Antibody substitutions against a jute pectinesterase inhibitor

The target is a pectinesterase inhibitor from Corchorus olitorius, possibly a single domain of the protein. Its sequence is: MVCTQRYDNALYALNMTAIPAFDEKNYYEAYHAVSIAGHCATTCNDVCNEGGLTMFQQHNNEIYAFTSVVQSLLIKLVPADQL

The site is mostly helical and also takes in the target's N-terminal residues and a loop. The binder is an antibody Fv that starts as: VH: QVQLTESGPGLVAPSQSLSITCTVSGFSLTEDDVHWVRQPPGKGLEWLVVIDYDDAKEYNSALKSRLSISKDNSKSQVFLKMNSLQTDDTAMYYCARLSIENYWGQGTTLTVSS VL: DIELTQSPATLSVTPGDSVSLSCRASQSIEFFLHWYQQKSHESPRLLIKYAKTLESGIPSRFSGSGSGTDFTLSINSVETEDFGMYFCQQSNGDELTFGGGTKLEIK

Folding the sequences together gives this model.
Amino acid sequence: MVCTQRYDNALYALNMTAIPAFDEKNYYEAYHAVSIAGHCATTCNDVCNEGGLTMFQQHNNEIYAFTSVVQSLLIKLVPADQL
Amino acid sequence: QVQLTESGPGLVAPSQSLSITCTVSGFSLTEDDVHWVRQPPGKGLEWLVVIDYDDAKEYNSALKSRLSISKDNSKSQVFLKMNSLQTDDTAMYYCARLSIENYWGQGTTLTVSS
Amino acid sequence: DIELTQSPATLSVTPGDSVSLSCRASQSIEFFLHWYQQKSHESPRLLIKYAKTLESGIPSRFSGSGSGTDFTLSINSVETEDFGMYFCQQSNGDELTFGGGTKLEIK
Repeated sequence: MVCTQRYDNALYALNMTAIPAFDEKNYYEAYHAVSIAGHCATTCNDVCNEGGLTMFQQHNNEIYAFTSVVQSLLIKLVPADQL
Repeated sequence: QVQLTESGPGLVAPSQSLSITCTVSGFSLTEDDVHWVRQPPGKGLEWLVVIDYDDAKEYNSALKSRLSISKDNSKSQVFLKMNSLQTDDTAMYYCARLSIENYWGQGTTLTVSS
Repeated sequence: DIELTQSPATLSVTPGDSVSLSCRASQSIEFFLHWYQQKSHESPRLLIKYAKTLESGIPSRFSGSGSGTDFTLSINSVETEDFGMYFCQQSNGDELTFGGGTKLEIK
């Protein structure tokens, strides 16, 4: 799968899964969906680096950093028995 | 209005090469990826290859040695080539967008027969 | 690559029945699974994206569920226009793959 589809997968995980789950106070599902989005970005880094397409690496790193911060905040809201 | 239209030779002899063209309209090839999918008569769907907006490619690993894909953004065309055709390559060939934007061409039939 | 196994291969029902079609992945694909309908002599039509999101214009009698490796397409009260082939497709791996399909036919 090329990076375009991984970005689409990441956007879907954030907009259509993480945000609705957060609004419903389902913080485990929101945390999990944000984790999925971050993984899409890191997987895209691996493909771009192997193909010599380094111009997207900064964007992928920014996406990963953002999702990591959001995850660290969400995990404080997840009930301990769901971890 | 997004459209994808396949055109190809229809009938090809075994051992020859296939060339099919996907002509797109309603979007630019610099905005989304184009996939090729085939369907043998009475059988299921088989994904073949994708070319992305930035010309990156991913292939069905079982067919990779026989497939090539390219595009001409200015002509809104994507080109599929498959070498060493055999009778079991007989199928309907589709080009498609398979992102959150999901659009299929109507397909073009390839028959491989002596 | 990621294999998708659909079951049953054929499902014979009477209009009005409710049915479930199964798709199982050989490894976790999270929720990156999509369902298509294909009627005779037509191109595939997307029904459900990302396991459970109904595509615009698709009747609400269709629904999807599951995550990870086990996924289900449900049709509540099958209508005569629903008969045809159903395929699952994953977009988590490097290569896209389709399941082998389930034929929904009139009993």

Structures and outcomes alike are computed, so every change in binding is a prediction rather than a measurement. H: and L: mark the binder's heavy and light chains, and unprefixed residues belong to the target. Numbering runs sequentially along each chain.

At the outset, L:Tyr50 hydrogen-bonds to Asn9 and lies against Tyr12, CDR-L1 covers Ile36, and L:Asp94 forms a salt bridge with Arg6. The heavy chain meets Val2 and Thr4. Each mutant is made from the running best, initially this starting design, and compared with it.

Q: What would you expect if H:Asp54→Asn + L:Glu95→Tyr were applied to the binder?

A: Expect roughly unchanged binding, so neither substitution is kept. In CDR-H2, H:Asp54 grazes Leu53 and Phe56, and asparagine sits just as lightly by Met55 and Phe56. In CDR-L3, L:Glu95 brushes Met1, while tyrosine finds no lasting partner. Elsewhere L:Phe31 gains contact with Thr17, and L:Asp94 loses its backbone hydrogen bond to Met1. Both replaced acids appear peripheral.

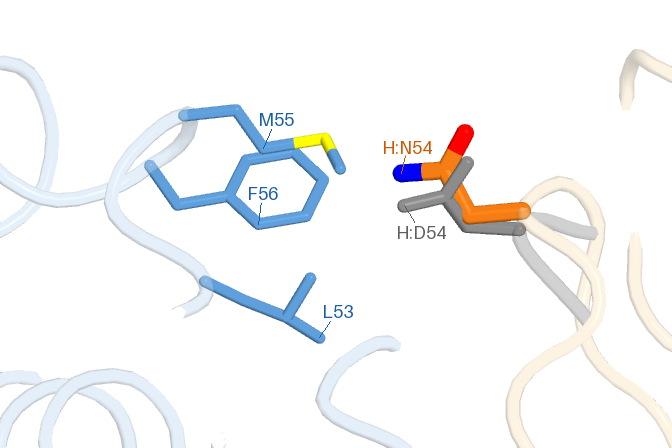
H:Asp54→Asn, with the old side chain gray, the new one orange and target residues Leu53, Met55 and Phe56 blue. These views use one predicted model apiece and draw its polar contacts as dashes; the discussion ignores those that don't recur across predictions.

Q: Is the H:Ile100→Arg mutant at least as good as the running best?

A: Yes, it is predicted to match it, though a tie is not carried forward. In CDR-H3, isoleucine hardly reaches Asp8, whereas arginine makes a salt bridge and a backbone hydrogen bond with it. However, L:Tyr50 loses its hydrogen bond to Asn9 and L:Thr53 its packing against Tyr12, which may cancel the benefit of pairing the charges.

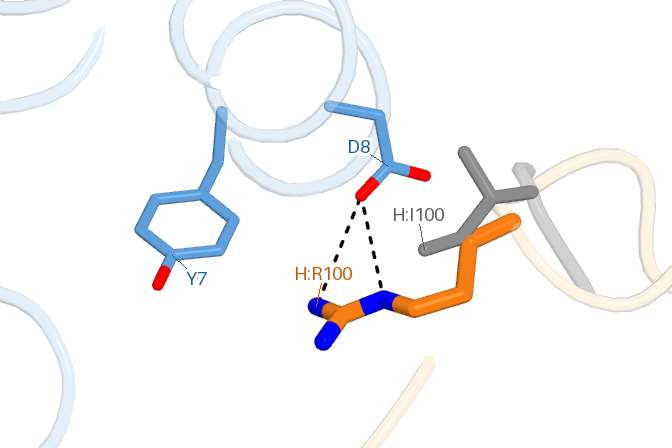
H:Ile100→Arg beside target Tyr7 and Asp8, with the old binder overlaid on the new pose.

Q: Is H:Val50→Met positive, negative or null for affinity?

A: Negative, by prediction, and valine stays. This CDR-H2 residue lightly touches Val2. The mutant cannot be placed reliably on the target, so there are no new contacts to inspect. The longer methionine may simply lack room.

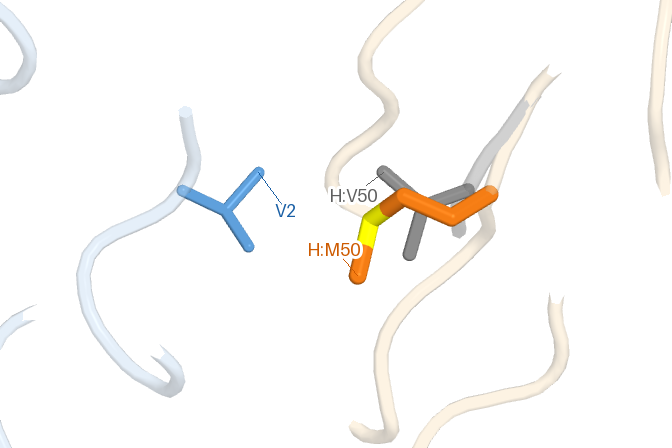
H:Val50→Met beside target Val2.

Q: Which direction does affinity move with H:Asp33→Glu + H:Asp52→Leu + L:Gly93→Ser?

A: Predicted affinity moves steeply downward, and the set is discarded. In the running best, H:Asp33 in CDR-H1 hydrogen-bonds to Thr4, H:Asp52 in CDR-H2 rests against Val2, and L:Gly93 in CDR-L3 skims Met1 and Arg6. The mutant has no trustworthy bound structure. Enlarging all three residues might crowd the target's N-terminal stretch, but none can be blamed individually.

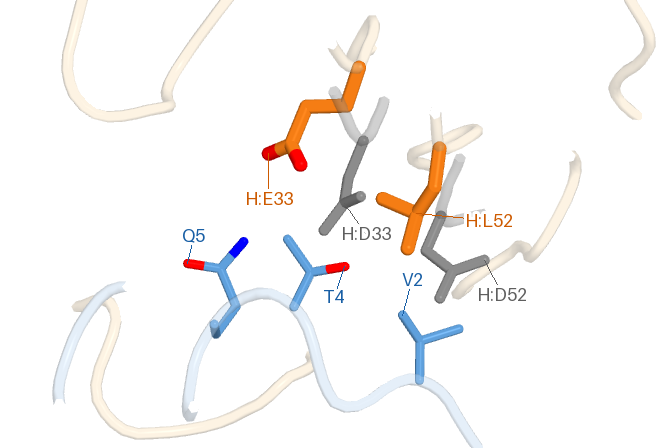
H:Asp33→Glu + H:Asp52→Leu with target Val2, Thr4 and Gln5.

Q: Does H:Ser99→Arg + L:Phe32→Tyr + L:Gly93→Pro raise binding?

A: It doesn't; it lowers predicted binding, and the running best stands. Beforehand, H:Ser99 in CDR-H3 just reaches Asp8, L:Phe32 in CDR-L1 lies against Asn9 and Ile36, and L:Gly93 borders Met1 and Arg6. The substitutions add a bulky charge, a hydroxyl and a backbone constraint. The mutant's placement is too uncertain to show which matters.

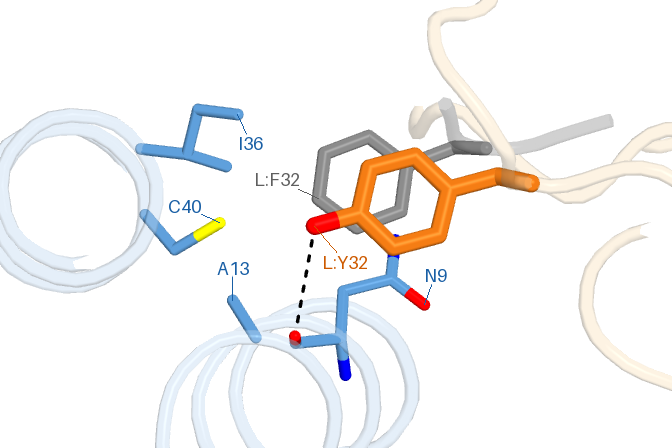
L:Phe32→Tyr with target Asn9, Ala13, Ile36 and Cys40.

Q: What would you expect from L:Glu30→Asp + L:Phe32→Ile + L:Gly93→Asn?

A: Expect about the same binding, with nothing carried forward. The shorter acid at L:30 still meets Ile36. Isoleucine at L:32 keeps Asn9 but lets go of Ile36, and asparagine at L:93 only brushes Arg6. H:Leu98 gains a backbone hydrogen bond to Gln5, while L:Asp94 exchanges its backbone bond to Met1 for packing. In this combination, a ring at L:32 seems dispensable.

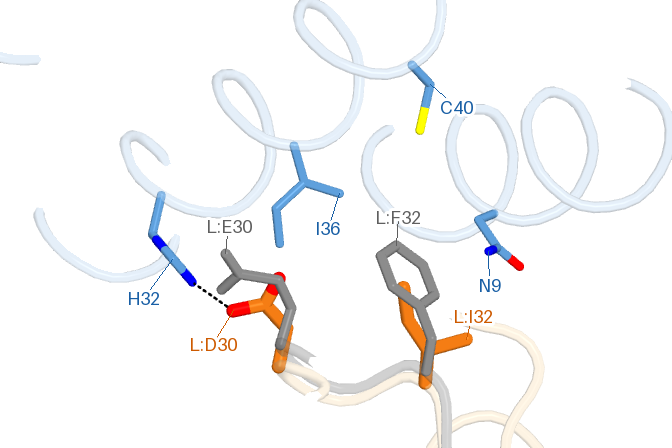
L:Glu30→Asp + L:Phe32→Ile with target Asn9, His32, Ile36 and Cys40.

Q: Does H:Lys57→Arg + L:Tyr50→Thr clear the bar set by the running best?

A: No, it is predicted to fall far short and is dropped. H:Lys57 in CDR-H2 has only a glancing contact with Val2, but L:Tyr50 in CDR-L2 hydrogen-bonds to Asn9 and presses against Asn9 and Tyr12. No dependable complex emerges for the mutant. Threonine retains a hydroxyl without tyrosine's reach or flat surface, making it the likelier cause, although it is not tested alone.

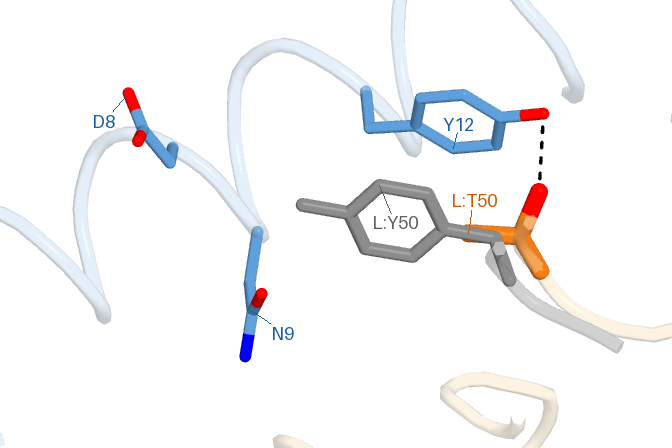
L:Tyr50→Thr with target Asp8, Asn9 and Tyr12.

Q: How would you rate H:Ser99→Thr + L:Phe32→Leu + L:Tyr50→Arg for affinity: positive, negative or null?

A: Strongly negative in the prediction, so the running best remains. The substitutions affect the serine near Asp8 and both rings that lie against Asn9, and the new contacts cannot be established. Arginine is long and can donate hydrogen bonds, but its flexible, charged chain may be a poor stand-in for a ring against Tyr12. The other substitutions could also contribute.

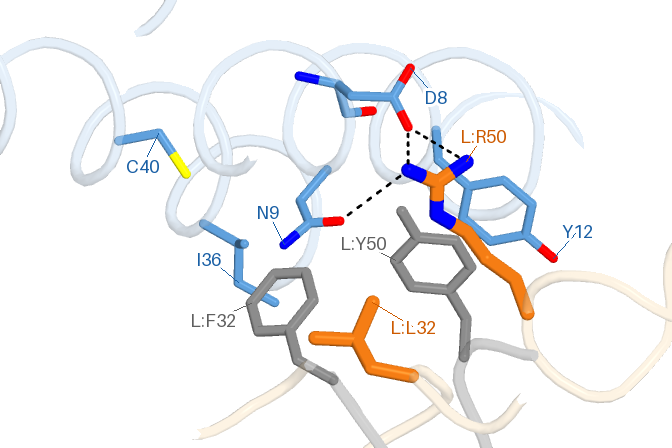
L:Phe32→Leu + L:Tyr50→Arg with target Asp8, Asn9, Tyr12, Ile36 and Cys40.

Q: Which way does affinity move with L:Glu30→Pro + L:Phe31→Val + L:Ser91→Leu?

A: Nowhere; predicted affinity stays put, as does the running best. Proline takes over the contact with Ile36. Valine at L:31 rests on Tyr12 instead of Ala13 and Ile36, and L:Thr53 stops packing against Tyr12. In CDR-L3, L:91 keeps its hydrogen bond to Asn9, plausibly because a backbone bond can survive a change of side chain.

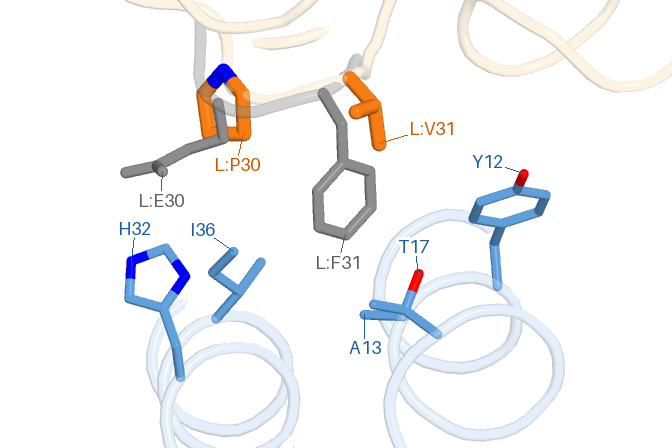
L:Glu30→Pro + L:Phe31→Val with target Tyr12, Ala13, Thr17, His32 and Ile36.

Q: Does L:Tyr50→Met + L:Asp94→Glu raise binding?

A: It doesn't; predicted binding falls sharply, and the pair is rejected. With no reliable structure for the mutant, the reasons must be inferred from the old contacts. Methionine cannot reproduce tyrosine's hydroxyl bond to Asn9. Glutamate keeps the charge of L:Asp94, but its extra length could disturb the salt bridge to Arg6 and the backbone bond to Met1. Once again, a large predicted loss accompanies the removal of L:Tyr50.

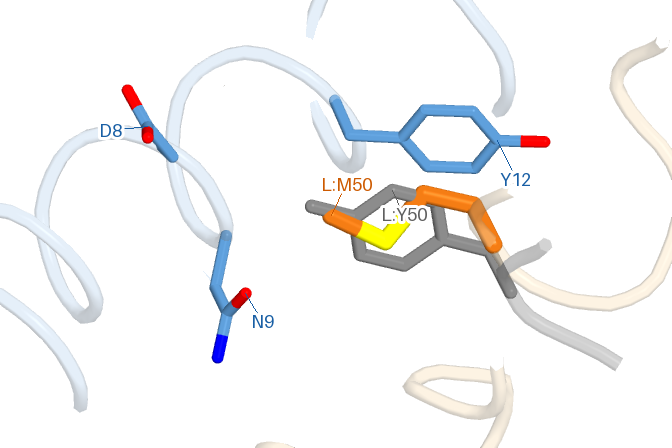
L:Tyr50→Met with target Asp8, Asn9 and Tyr12.

Q: What would you expect if the binder carried H:Ile100→Arg + L:Glu30→Phe + L:Leu96→Pro?

A: Expect stronger binding; this mutant becomes the running best. Arginine adds a backbone hydrogen bond to Asp8, phenylalanine replaces glutamate against Ile36, and L:96 in CDR-L3 has no persistent target contact before or after. L:Phe31 picks up Thr17, while L:Thr53 loses its packing against Tyr12. Since arginine alone is neutral, the gain probably needs at least one light-chain substitution. A ring may suit the nonpolar Ile36, and proline may stiffen its loop, but the contacts do not settle it.

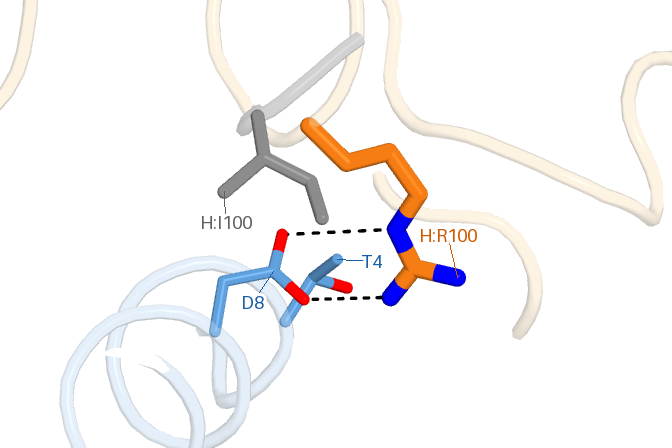
H:Ile100→Arg with target Thr4 and Asp8.

Q: Is the H:Asp33→Asn mutant at least as good as this running best?

A: No, its predicted binding falls short, and aspartate stays. Aspartate hydrogen-bonds to Thr4 and sits snugly against it, whereas the neutral amide only skims Val2, Thr4 and Gln5. H:Asp52 gains hydrogen bonds to Thr4 and L:Thr53 packs against Tyr12 again, apparently without compensating. Because the two side chains are similar in size, this single substitution suggests that the carboxylate matters.

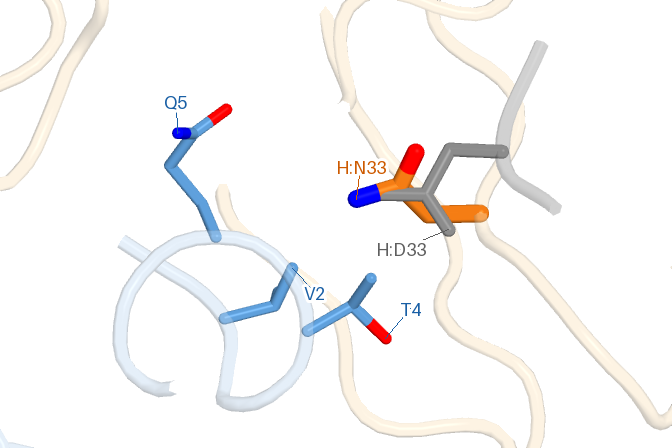
H:Asp33→Asn with target Val2, Thr4 and Gln5.

Q: Is L:Phe31→Thr positive, negative or null for affinity?

A: Positive, by prediction, and threonine joins the running best. L:Phe31 lies across Tyr12, Ala13, Thr17 and Ile36, while threonine merely grazes Tyr12 and Thr17. Its neighbor L:Phe30, however, now spreads onto Thr17, His32 and Ala33. The adjacent rings may compete for space, so that shrinking one lets the other settle against the helices.

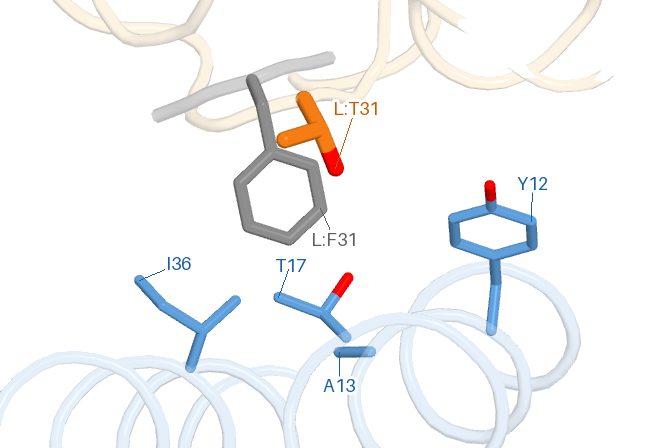
L:Phe31→Thr with target Tyr12, Ala13, Thr17 and Ile36.

Q: Which direction does affinity move with H:Arg100→Met + L:Thr53→Leu + L:Asp94→Val?

A: Downward in the prediction, so none is kept. Methionine touches Asp8 but lacks arginine's backbone bond to it. Leucine in CDR-L2 gives up threonine's hydrogen bond to Tyr12 and only brushes Tyr12 and Met16. Valine loses both the Arg6 salt bridge and the Met1 backbone bond. Although L:Gly93 gains a backbone bond to Arg6, L:Phe30 withdraws from Thr17, His32 and Ala33. Losing matched polar partners probably hurts, but the cost cannot be divided among the substitutions.

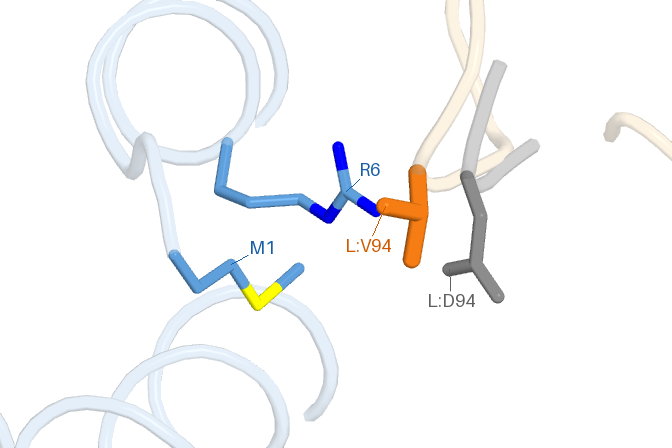
L:Asp94→Val with target Met1 and Arg6.

Q: Does H:Asp33→Glu + H:Tyr53→Ile raise binding?

A: It does, by a large predicted margin, and both are kept. Glutamate retains the carboxylate and still rests against Thr4, but its hydrogen bond now goes to the backbone of Val2. In CDR-H2, H:Tyr53 lies on Leu53 and Phe56 by this stage, and isoleucine shifts to the likewise nonpolar Met55 and Phe56. H:Asp52 gains hydrogen bonds to the backbone of Cys3 and Thr4, H:Val50 meets Met1, and H:Arg100 loses its backbone bond to Asp8.

Backbone NH groups are often exposed at the start of a helix, which may explain why acids suit this spot. H:Asp33→Glu also appears in the much poorer mutant that replaces H:Asp52, so its value may depend on its neighbors, and the credit here belongs to the pair.

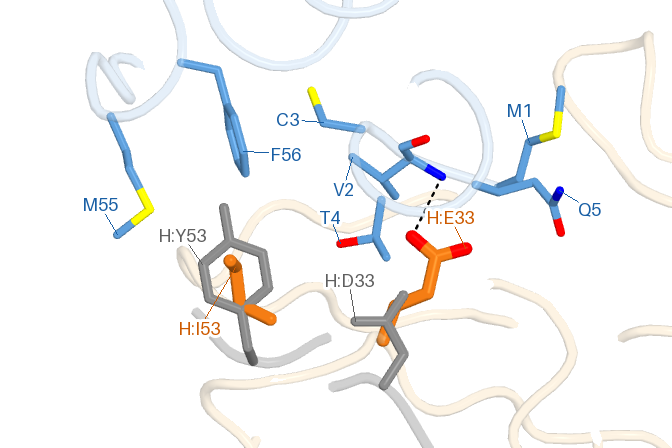
H:Asp33→Glu + H:Tyr53→Ile with target Met1, Val2, Cys3, Thr4, Gln5, Met55 and Phe56.

The overall best carries H:Asp33→Glu + H:Tyr53→Ile + H:Ile100→Arg + L:Glu30→Phe + L:Phe31→Thr + L:Leu96→Pro. It is predicted to bind far better than the start, with a confidently modelled interface. Its sequence is: VH: QVQLTESGPGLVAPSQSLSITCTVSGFSLTEDEVHWVRQPPGKGLEWLVVIDIDDAKEYNSALKSRLSISKDNSKSQVFLKMNSLQTDDTAMYYCARLSRENYWGQGTTLTVSS VL: DIELTQSPATLSVTPGDSVSLSCRASQSIFTFLHWYQQKSHESPRLLIKYAKTLESGIPSRFSGSGSGTDFTLSINSVETEDFGMYFCQQSNGDEPTFGGGTKLEIK

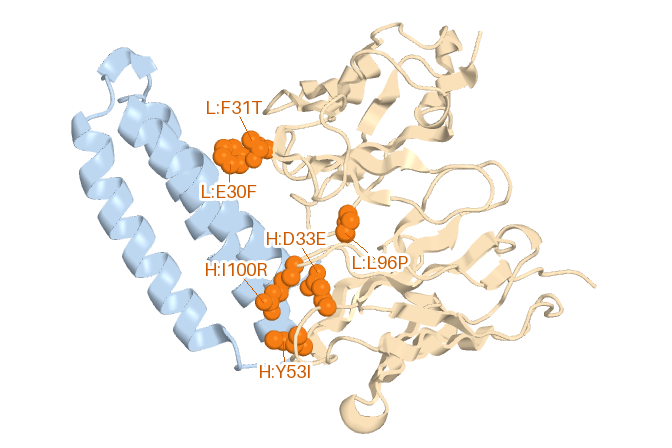
The final complex, with the target pale blue, the binder pale orange and side chains that differ from the start as orange spheres.

On the light chain, the predictions favor tyrosine at L:50, which in the final design hydrogen-bonds to Gln5, Asp8 and Asn9 and lies against Tyr12. Every mutant replacing it fares far worse, though each carries other substitutions too. They also favor phenylalanine at L:30, covering Ala13, Thr17, His32, Ala33 and Ile36, beside a small residue such as threonine at L:31. Aspartate at L:94 pairs with Arg6, and threonine at L:53 hydrogen-bonds to Tyr12.

On the heavy chain, the predictions favor acids at H:33 and H:52 facing the backbone from Val2 to Thr4, a compact valine at H:50, and a nonpolar residue at H:53 against Met55 and Phe56. They argue against asparagine at H:33, methionine at H:50, adjacent phenylalanines at L:30 and L:31, and exchanging the polar partners of Arg6, Asp8 and Tyr12 together for hydrophobic ones.